The starting design was a nanobody directed at a DUF4325 domain-containing protein from Bacteroidota.

Target sequence: METKNELIFKIMSYSQSPGPRYCDQGDDSGEDFYHSILNYKFYQAYNEKKTLIIDLDGPDGYASSFLDEAFGNLVYDFGKELVENILKVKSEEEPEWIEMLNDTYEEWEKRRKGGKAPKITIEHPEWYRFMNNKLTQKQWIHLSSGK

Starting nanobody: EVQLQASGGGLVQAGGSLRLSCAASGRTSRFSPSAWFRQAPGKEREFVTAILWNGRYASYTDSVKGRFTISRDNAKNTVYLEMNSLKPEDTAVYYCATSSTGGFLYVDDEKYWAYWGQGTQVTVSS

Modelled complex:
């Protein structure tokens, strides 16, 4: 969904029952959501100079690990400052997710600055990362490396 | 170097059903999303639906939601479009497309799709 200055994505359109943290734990995982949808929607919003609104309302509920993995990877690839400037999260049914995500942004910014790459459990298409003042699409993490 | 072959079109009465197929050959990407577009006579080609490489997420234009279903069989490198409750305004040449990227990005913009099939004609009589 798109408006003049906003790009809106409802997680309900992805899953009625968002799943666990990693793809190897089950369907509709935070890892899957990030690498299939969220990374590219954020790139689009950056590219078009729009606010990205991620709407959490609708699904049956969330594991905190789903949200932490999805939005944490976003901070790892784009940096906390850029994410906070572009992303807004709507969570009217469960407002406490907004506060949890603020903690996620802080924790993953520290992880990003420390160079502690996120885990993947399956192969994913190349995804965008903001690095050296540029957006680059490539395979940033390789499954066969075992880390 | 990806070749797409669309088939399954035909003439059908309003309310009827058709199933389109799009077979891919050549150097396909495991992660490529796929789409269906359509072009009615005298109109620009328009987005109908797209599906992620793994088949788990699909997007539809509003006019076909609930009537059309996209699916894929990656073992056969084939994408399908099941069309139910067909209407005369669904009459068009239907084109399948695939992207050189793995993301679900700009799916409704035909410029984003790198490879196109030749199309298959769907005609819905009233």
């Amino acid at each position: 969904m798109e408006t003049k200055n906003e790009l809106i994505f409802k997680i309900m359109s992805y899953s009625q029952s968002p799943g666990p943290r990693y793809c190897d734990q089950g369907d509709d995982s935070g890892e899957d959501f990030y690498h299939s949808i969220l990374n590219y929607k954020f790139y689009q919003a950056y590219n078009e100079k729009k606010t990205l609104i991620i709407d959490l309302d609708g699904p049956d509920g969330y594991a905190s690990s789903f949200l932490d993995e999805a939005f944490g990877n976003l901070v790892y690839d784009f940096g906390k400052e850029l994410v906070e400037n572009i992303l807004k999260v709507k969570s009217e049914e469960e407002p406490e997710w907004i506060e949890m995500l603020n903690d996620t942004y802080e924790e993953w910014e520290k992880r990003r600055k420390g160079g502690k790459a996120p885990k993947i459990t399956i192969e994913h298409p190349e995804w965008y990362r903001f690095m050296n003042n540029k957006l680059t699409q490539k395979q940033w993490i390789h499954l066969s490396s075992g880390k | 170097e990806v070749q797409l072959q669309a088939s399954g079109g035909g003439l059908v009465q309003a309310g009827g059903s058709l199933r389109l197929s799009c077979a891919a050959s050549g150097r396909t990407s495991r992660f490529s999303p796929s789409a269906w577009f359509r072009q009615a006579p005298g109109k620009e080609r328009e987005f109908v639906t797209a599906i992620l490489w793994n088949g788990r997420y699909a997007s539809y234009t509003d006019s076909v939601k609930g009537r059309f279903t996209i699916s894929r069989d990656n073992a056969k490198n084939t994408v399908y479009l099941e069309m139910n409750s067909l209407k005369p305004e669904d009459t068009a040449v239907y084109y399948c497309a695939t992207s050189s990227t793995g993301g679900f990005l700009y799916v409704d913009d035909e410029k984003y799709w790198a490879y196109w099939g030749q199309g298959t004609q769907v005609t819905v009589s009233s």

Numbering runs sequentially along each chain, not by an antibody scheme. All structures and binding effects here are model predictions, and experiments might show otherwise.

The nanobody sat with all three CDRs on the target. In CDR1, Arg30 formed a salt bridge with target Glu123, and Phe31 lay against the loop of Glu123, His124 and Pro125. In CDR2, Arg56 paired with target Asp27 and Asp28, while Tyr57 rested on Phe9, Tyr14 and Ile37. CDR3 met a target helix, with Leu105 against Tyr40, Tyr43 and Gln44, and Tyr106 against Gln44 and Glu48, hydrogen-bonding to Asn47 and Glu48. Each variant was built on the baseline, the best design up to that point, and compared with it.

## Positions 53 and 57

With tyrosine in place of Trp53 and threonine in place of Tyr57, predicted binding was much weaker. Trp53 had only grazed target Pro125, but Tyr57 had covered the hydrophobic patch of Phe9, Tyr14 and Ile37. The variant could not be placed reliably. Threonine was probably too short to cover that patch, though the two mutations were not separated.

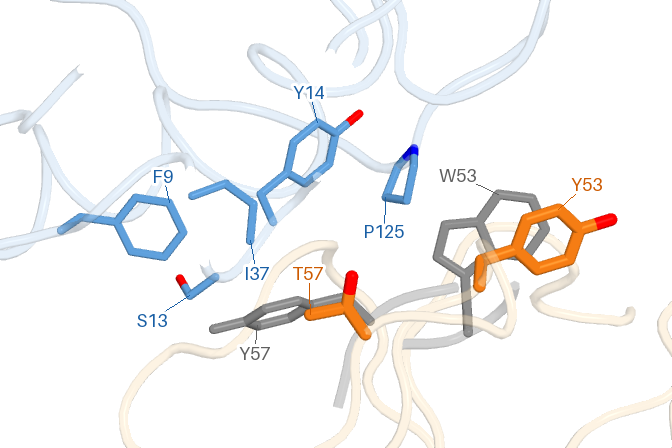
Tyrosine at 53 and threonine at 57 near target Phe9, Tyr14, Ile37 and Pro125, with old side chains gray, new ones orange and target residues blue. Each close-up shows one of several predicted models, with close polar atoms joined by dashes; the discussion ignores those that don't recur across predictions.

## Positions 31 and 102

A variant with leucine in place of Phe31 and alanine in place of Gly102 was expected to be a much weaker binder. Its position on the target was uncertain. Leucine lacks the flat face that Phe31 had laid on the target's Glu123–Pro125 loop, and even a methyl group might have crowded position 102, close to target Tyr40 and Pro125. Either could have been responsible.

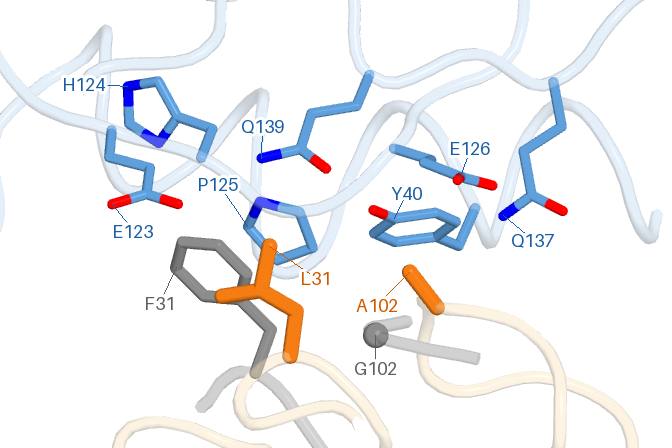
Leucine at 31 and alanine at 102 with target Tyr40, Glu123, His124 and Pro125.

## Positions 30 and 106

Tyrosine in place of Arg30, together with histidine in place of Tyr106, made predicted binding far weaker. No dependable arrangement emerged. Tyrosine could not supply the charge that had paired with target Glu123, and the shorter histidine may have missed Asn47 and Glu48 on the helix.

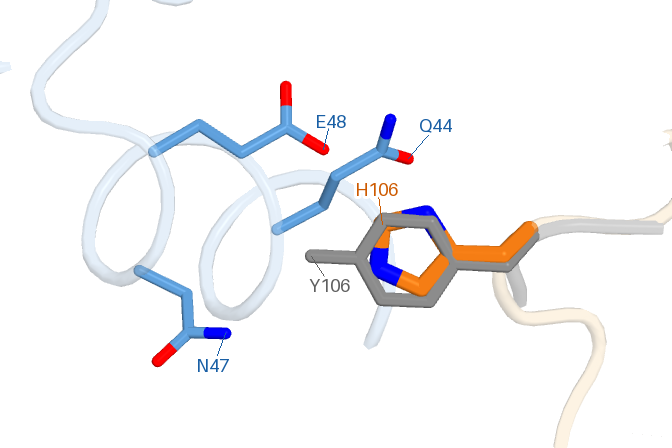
Histidine at 106, laid onto the earlier design's pose, beside target Gln44, Asn47 and Glu48.

## Positions 56 and 100

With asparagine in place of Arg56 and aspartate in place of Ser100, predicted binding was stronger. Position 56 gave up its salt bridges to target Asp27 and Asp28 for a hydrogen bond to Asp32, and the binder's Leu52 settled against Ser36. Position 100 made no consistent contact before or after. Exposed salt bridges often contribute little, and a shorter side chain may have let CDR2 sit closer, although an indirect effect of Asp100 remained possible. This variant became the baseline.

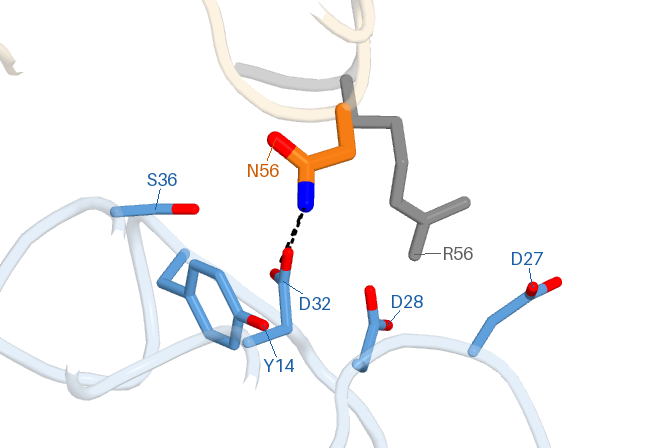
Asparagine in place of Arg56, with target Asp27, Asp28, Asp32 and Ser36.

## Position 103

Tyrosine in place of Gly103 gave a design expected to be a far weaker binder. The glycine had just brushed target Tyr40, and the variant found no convincing fit. A large, rigid ring may have been hard to accommodate there.

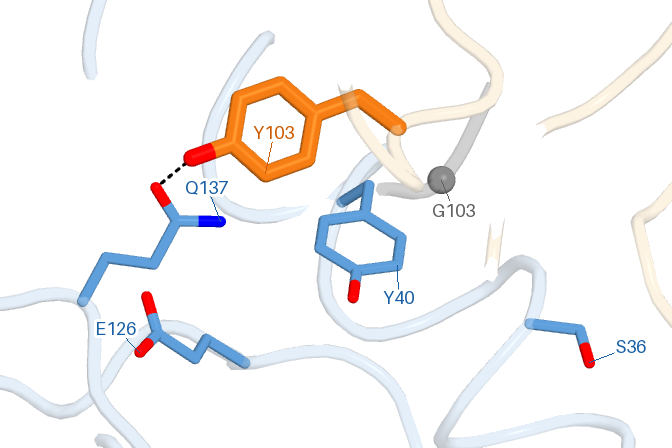
Tyrosine at 103 among target Ser36, Tyr40, Glu126 and Gln137.

## Positions 52 and 103

Predicted binding was much weaker with serine in place of Leu52 and phenylalanine in place of Gly103. Again the complex was poorly defined. Serine removed most of the side chain that had rested on target Ser36, while phenylalanine put another ring near Tyr40. The ring was a plausible culprit, given the result with tyrosine alone.

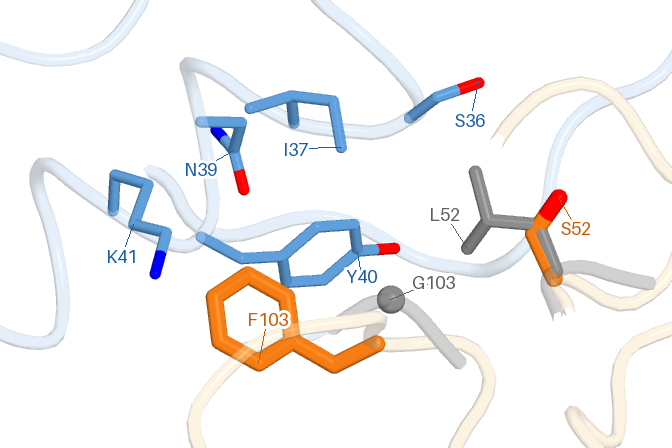
Serine at 52 and phenylalanine at 103, laid onto the earlier design's pose, near target Ser36, Ile37 and Tyr40.

## Position 106

With glutamate in place of Tyr106, the nanobody was expected to be a much weaker binder. In the baseline, the ring had lain on target Gln44 and Glu48 and hydrogen-bonded to the latter. The variant had no trustworthy placement, probably because it both lost that ring and brought a negative charge toward Glu48.

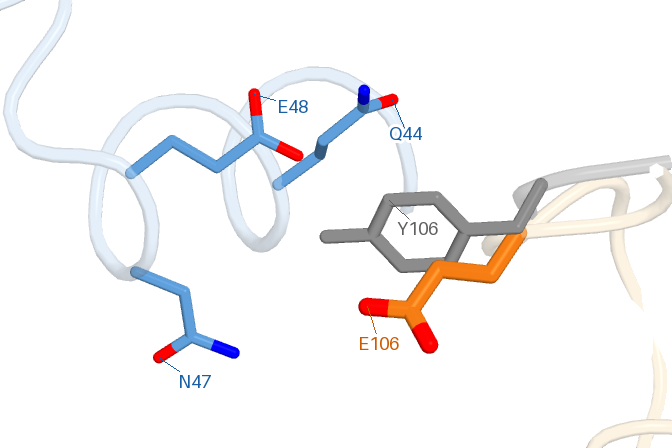
Glutamate at 106 beside target Gln44, Asn47 and Glu48.

## Positions 54 and 56

Alanine in place of Asn54 and tyrosine in place of Asn56 left predicted binding far weaker. Asn54 had lightly touched target Asp32 and Ser36, and Asn56 had hydrogen-bonded to Asp32. Removing both amides may have cost that aspartate its polar partners, but the variant's structure was too uncertain to tell.

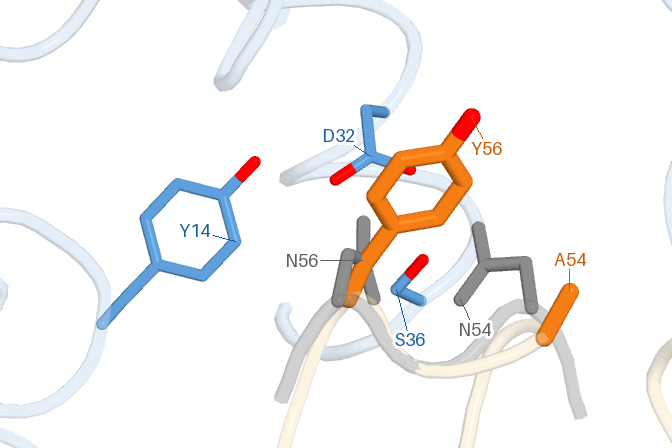
Alanine at 54 and tyrosine at 56, laid onto the earlier design's pose, with target Tyr14, Asp32 and Ser36.

## Positions 104 and 106

The variant carrying tyrosine in place of Phe104 and histidine in place of Tyr106 was expected to be a far weaker binder. It could not be positioned with confidence. Phe104 had skimmed target Ser36, Ile37 and Tyr40, where an added hydroxyl might have lacked room or a partner. Histidine at 106 had now appeared in two poor variants, though never alone.

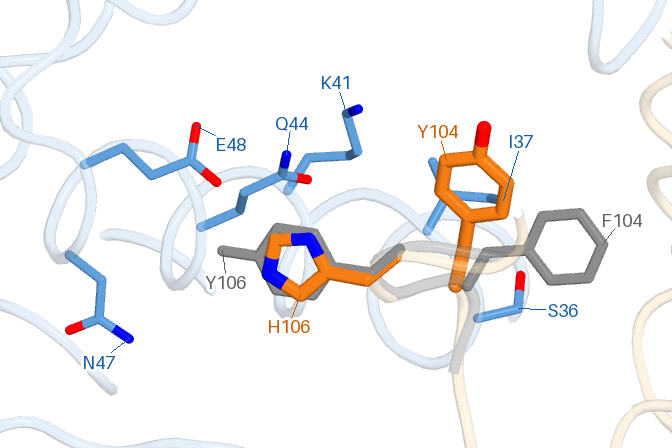
Tyrosine at 104 and histidine at 106 with target Ser36, Ile37, Gln44 and Glu48.

## Positions 31 and 104

For tyrosine in place of Phe31 with leucine in place of Phe104, predicted binding was much weaker. No clear binding mode remained. One mutation added a hydroxyl beside the target's Glu123–Pro125 loop, and the other removed a ring near Tyr40. The earlier contacts did not explain so large a loss from such modest changes.

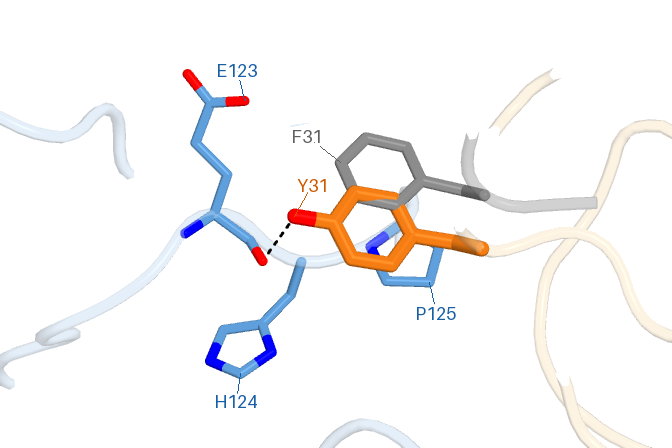
Tyrosine in place of Phe31 at target Glu123, His124 and Pro125.

## Positions 31 and 105

Tyrosine in place of Phe31, this time with valine in place of Leu105, also made predicted binding far weaker. The fit was unresolved. Leu105 had nestled against target Tyr40 and Tyr43, which the shorter valine may have failed to reach. The hydroxyl at 31, shared with the previous variant, was equally suspect.

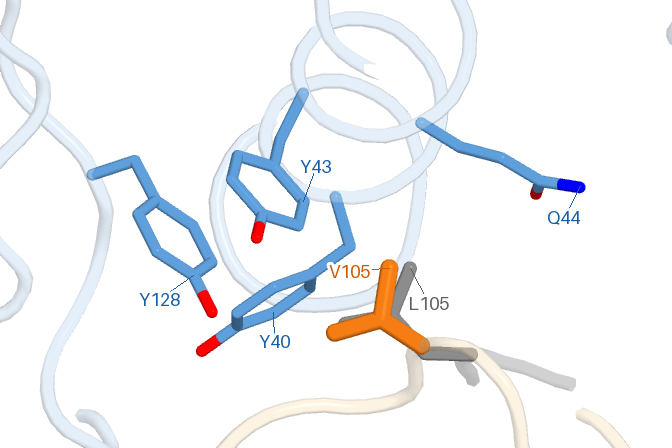
Valine in place of Leu105 among target Tyr40, Tyr43, Gln44 and Tyr128.

## Positions 52 and 56

With threonine in place of Leu52 and histidine in place of Asn56, the design was expected to be a much stronger binder. The contacts did not account for this. Thr52 only brushed target Ser36, His56 traded the hydrogen bond to Asp32 for light contact with Tyr14 and Asp32, and the binder's Arg30 lost its salt bridge to Glu123. The pair may have improved the shape or seating of CDR2. Both mutations entered the baseline.

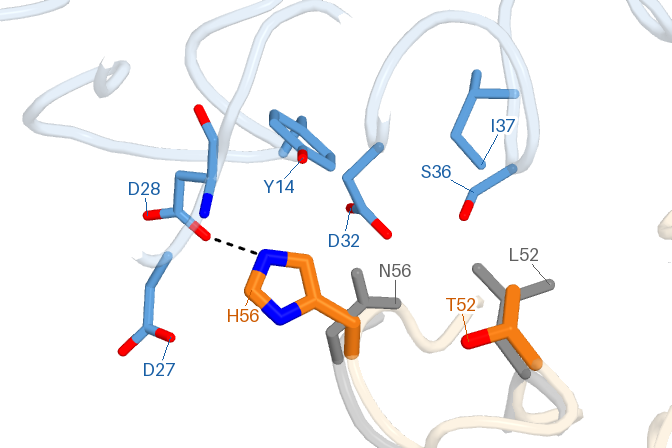
Threonine at 52 and histidine at 56 with target Tyr14, Asp32 and Ser36.

## Positions 57 and 104

Predicted binding was weaker with tryptophan in place of Tyr57 and valine in place of Phe104. Trp57 still covered target Phe9, Tyr14 and Ile37 and added a hydrogen bond to Ser13, and the Arg30 salt bridge to Glu123 returned. However, Val104 left target Ser36, Ile37 and Tyr40 and merely grazed Lys41, while the binder's Tyr106 lost its hydrogen bond to Glu48. A loosened CDR3 may have outweighed the gains, though either mutation could have caused that.

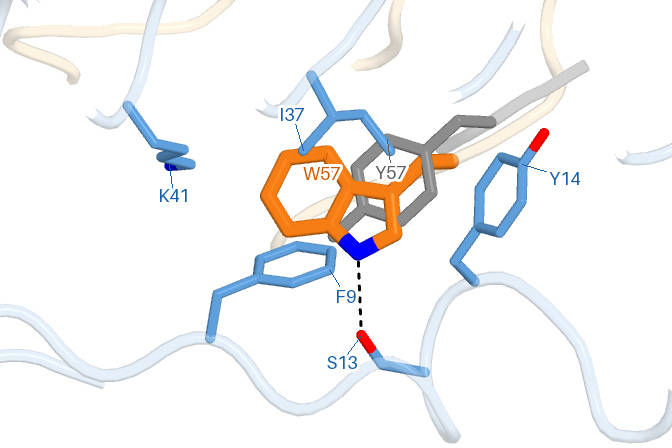
Tryptophan in place of Tyr57 with target Phe9, Ser13, Tyr14 and Ile37.

## Position 103

Leucine in place of Gly103 made predicted binding stronger. Where glycine had only skirted target Tyr40 and Gln137, leucine packed against Tyr40 and Glu126. The binder's Phe104 also closed onto Tyr40, although Leu105 lost its packing on Gln44. A flexible aliphatic side chain apparently filled space that had not suited aromatic rings in an earlier baseline. This mutation was carried forward.

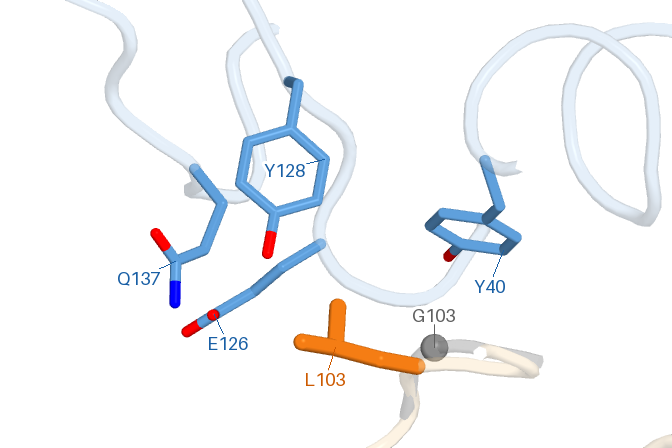
Leucine at 103 among target Tyr40, Glu126, Tyr128 and Gln137.

## Position 103

With asparagine in place of Leu103, the variant was expected to be a much weaker binder. Asparagine hydrogen-bonded to target Tyr128 and Gln137, but the packing on Tyr40 and Glu126 disappeared, and the binder's Phe104 no longer packed on Tyr40 either. Because the two side chains are similar in size, this suggested that nonpolar contact mattered more here than hydrogen bonds.

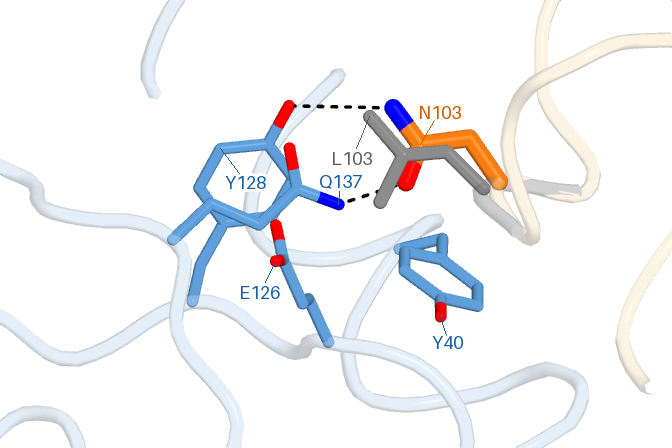
Asparagine at 103 with target Tyr40, Glu126, Tyr128 and Gln137.

## Position 102

Tryptophan in place of Gly102 left predicted binding far weaker. The glycine had sat close to target Tyr40 and Pro125, and the variant could not be seated reliably. As with the earlier alanine, the site may have had no room for a side chain, or the loop may have needed glycine's backbone freedom.

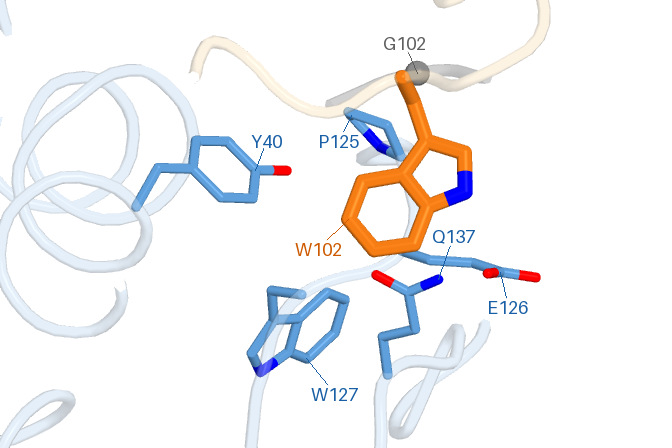
Tryptophan at 102 near target Tyr40, Pro125, Glu126 and Trp127.

## What the predictions favored

The best design carried threonine in place of Leu52, histidine in place of Arg56, aspartate in place of Ser100 and leucine in place of Gly103. Its interface was modelled with confidence, and it was expected to be a much stronger binder than the starting design.

Final nanobody: EVQLQASGGGLVQAGGSLRLSCAASGRTSRFSPSAWFRQAPGKEREFVTAITWNGHYASYTDSVKGRFTISRDNAKNTVYLEMNSLKPEDTAVYYCATSDTGLFLYVDDEKYWAYWGQGTQVTVSS

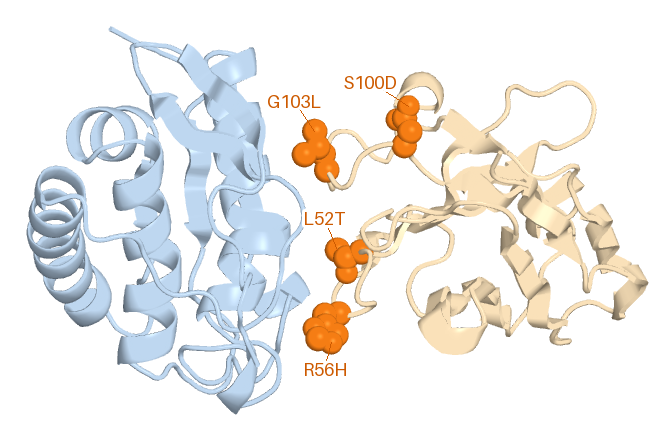
The final complex, with the target pale blue, the binder pale orange and the side chains that differ from the start as orange spheres.

The predictions favored a nonpolar CDR3 cluster around target Tyr40. The binder's Leu103, Phe104 and Leu105 all packed on that ring, with Leu105 also reaching Tyr43 and Tyr128. Beside them, Tyr106 offered the target helix both a ring and hydrogen bonds to Asn47 and Glu48.

Elsewhere, the favored design kept aromatic binder residues on the target's surface: Phe31 on the Glu123–Pro125 loop, Trp53 on Pro125, and Tyr57 on Phe9, Tyr14 and Ile37. Its Asn54 hydrogen-bonded to target Asp32, and Thr52 and His56 were favored as a pair. Support for many of these residues came only from double mutations, and the starting salt bridges proved dispensable in the models.

The clearest things to avoid, judging by single mutations, were bulk at binder position 102, tyrosine or asparagine at 103, and an acidic side chain at 106, facing target Glu48.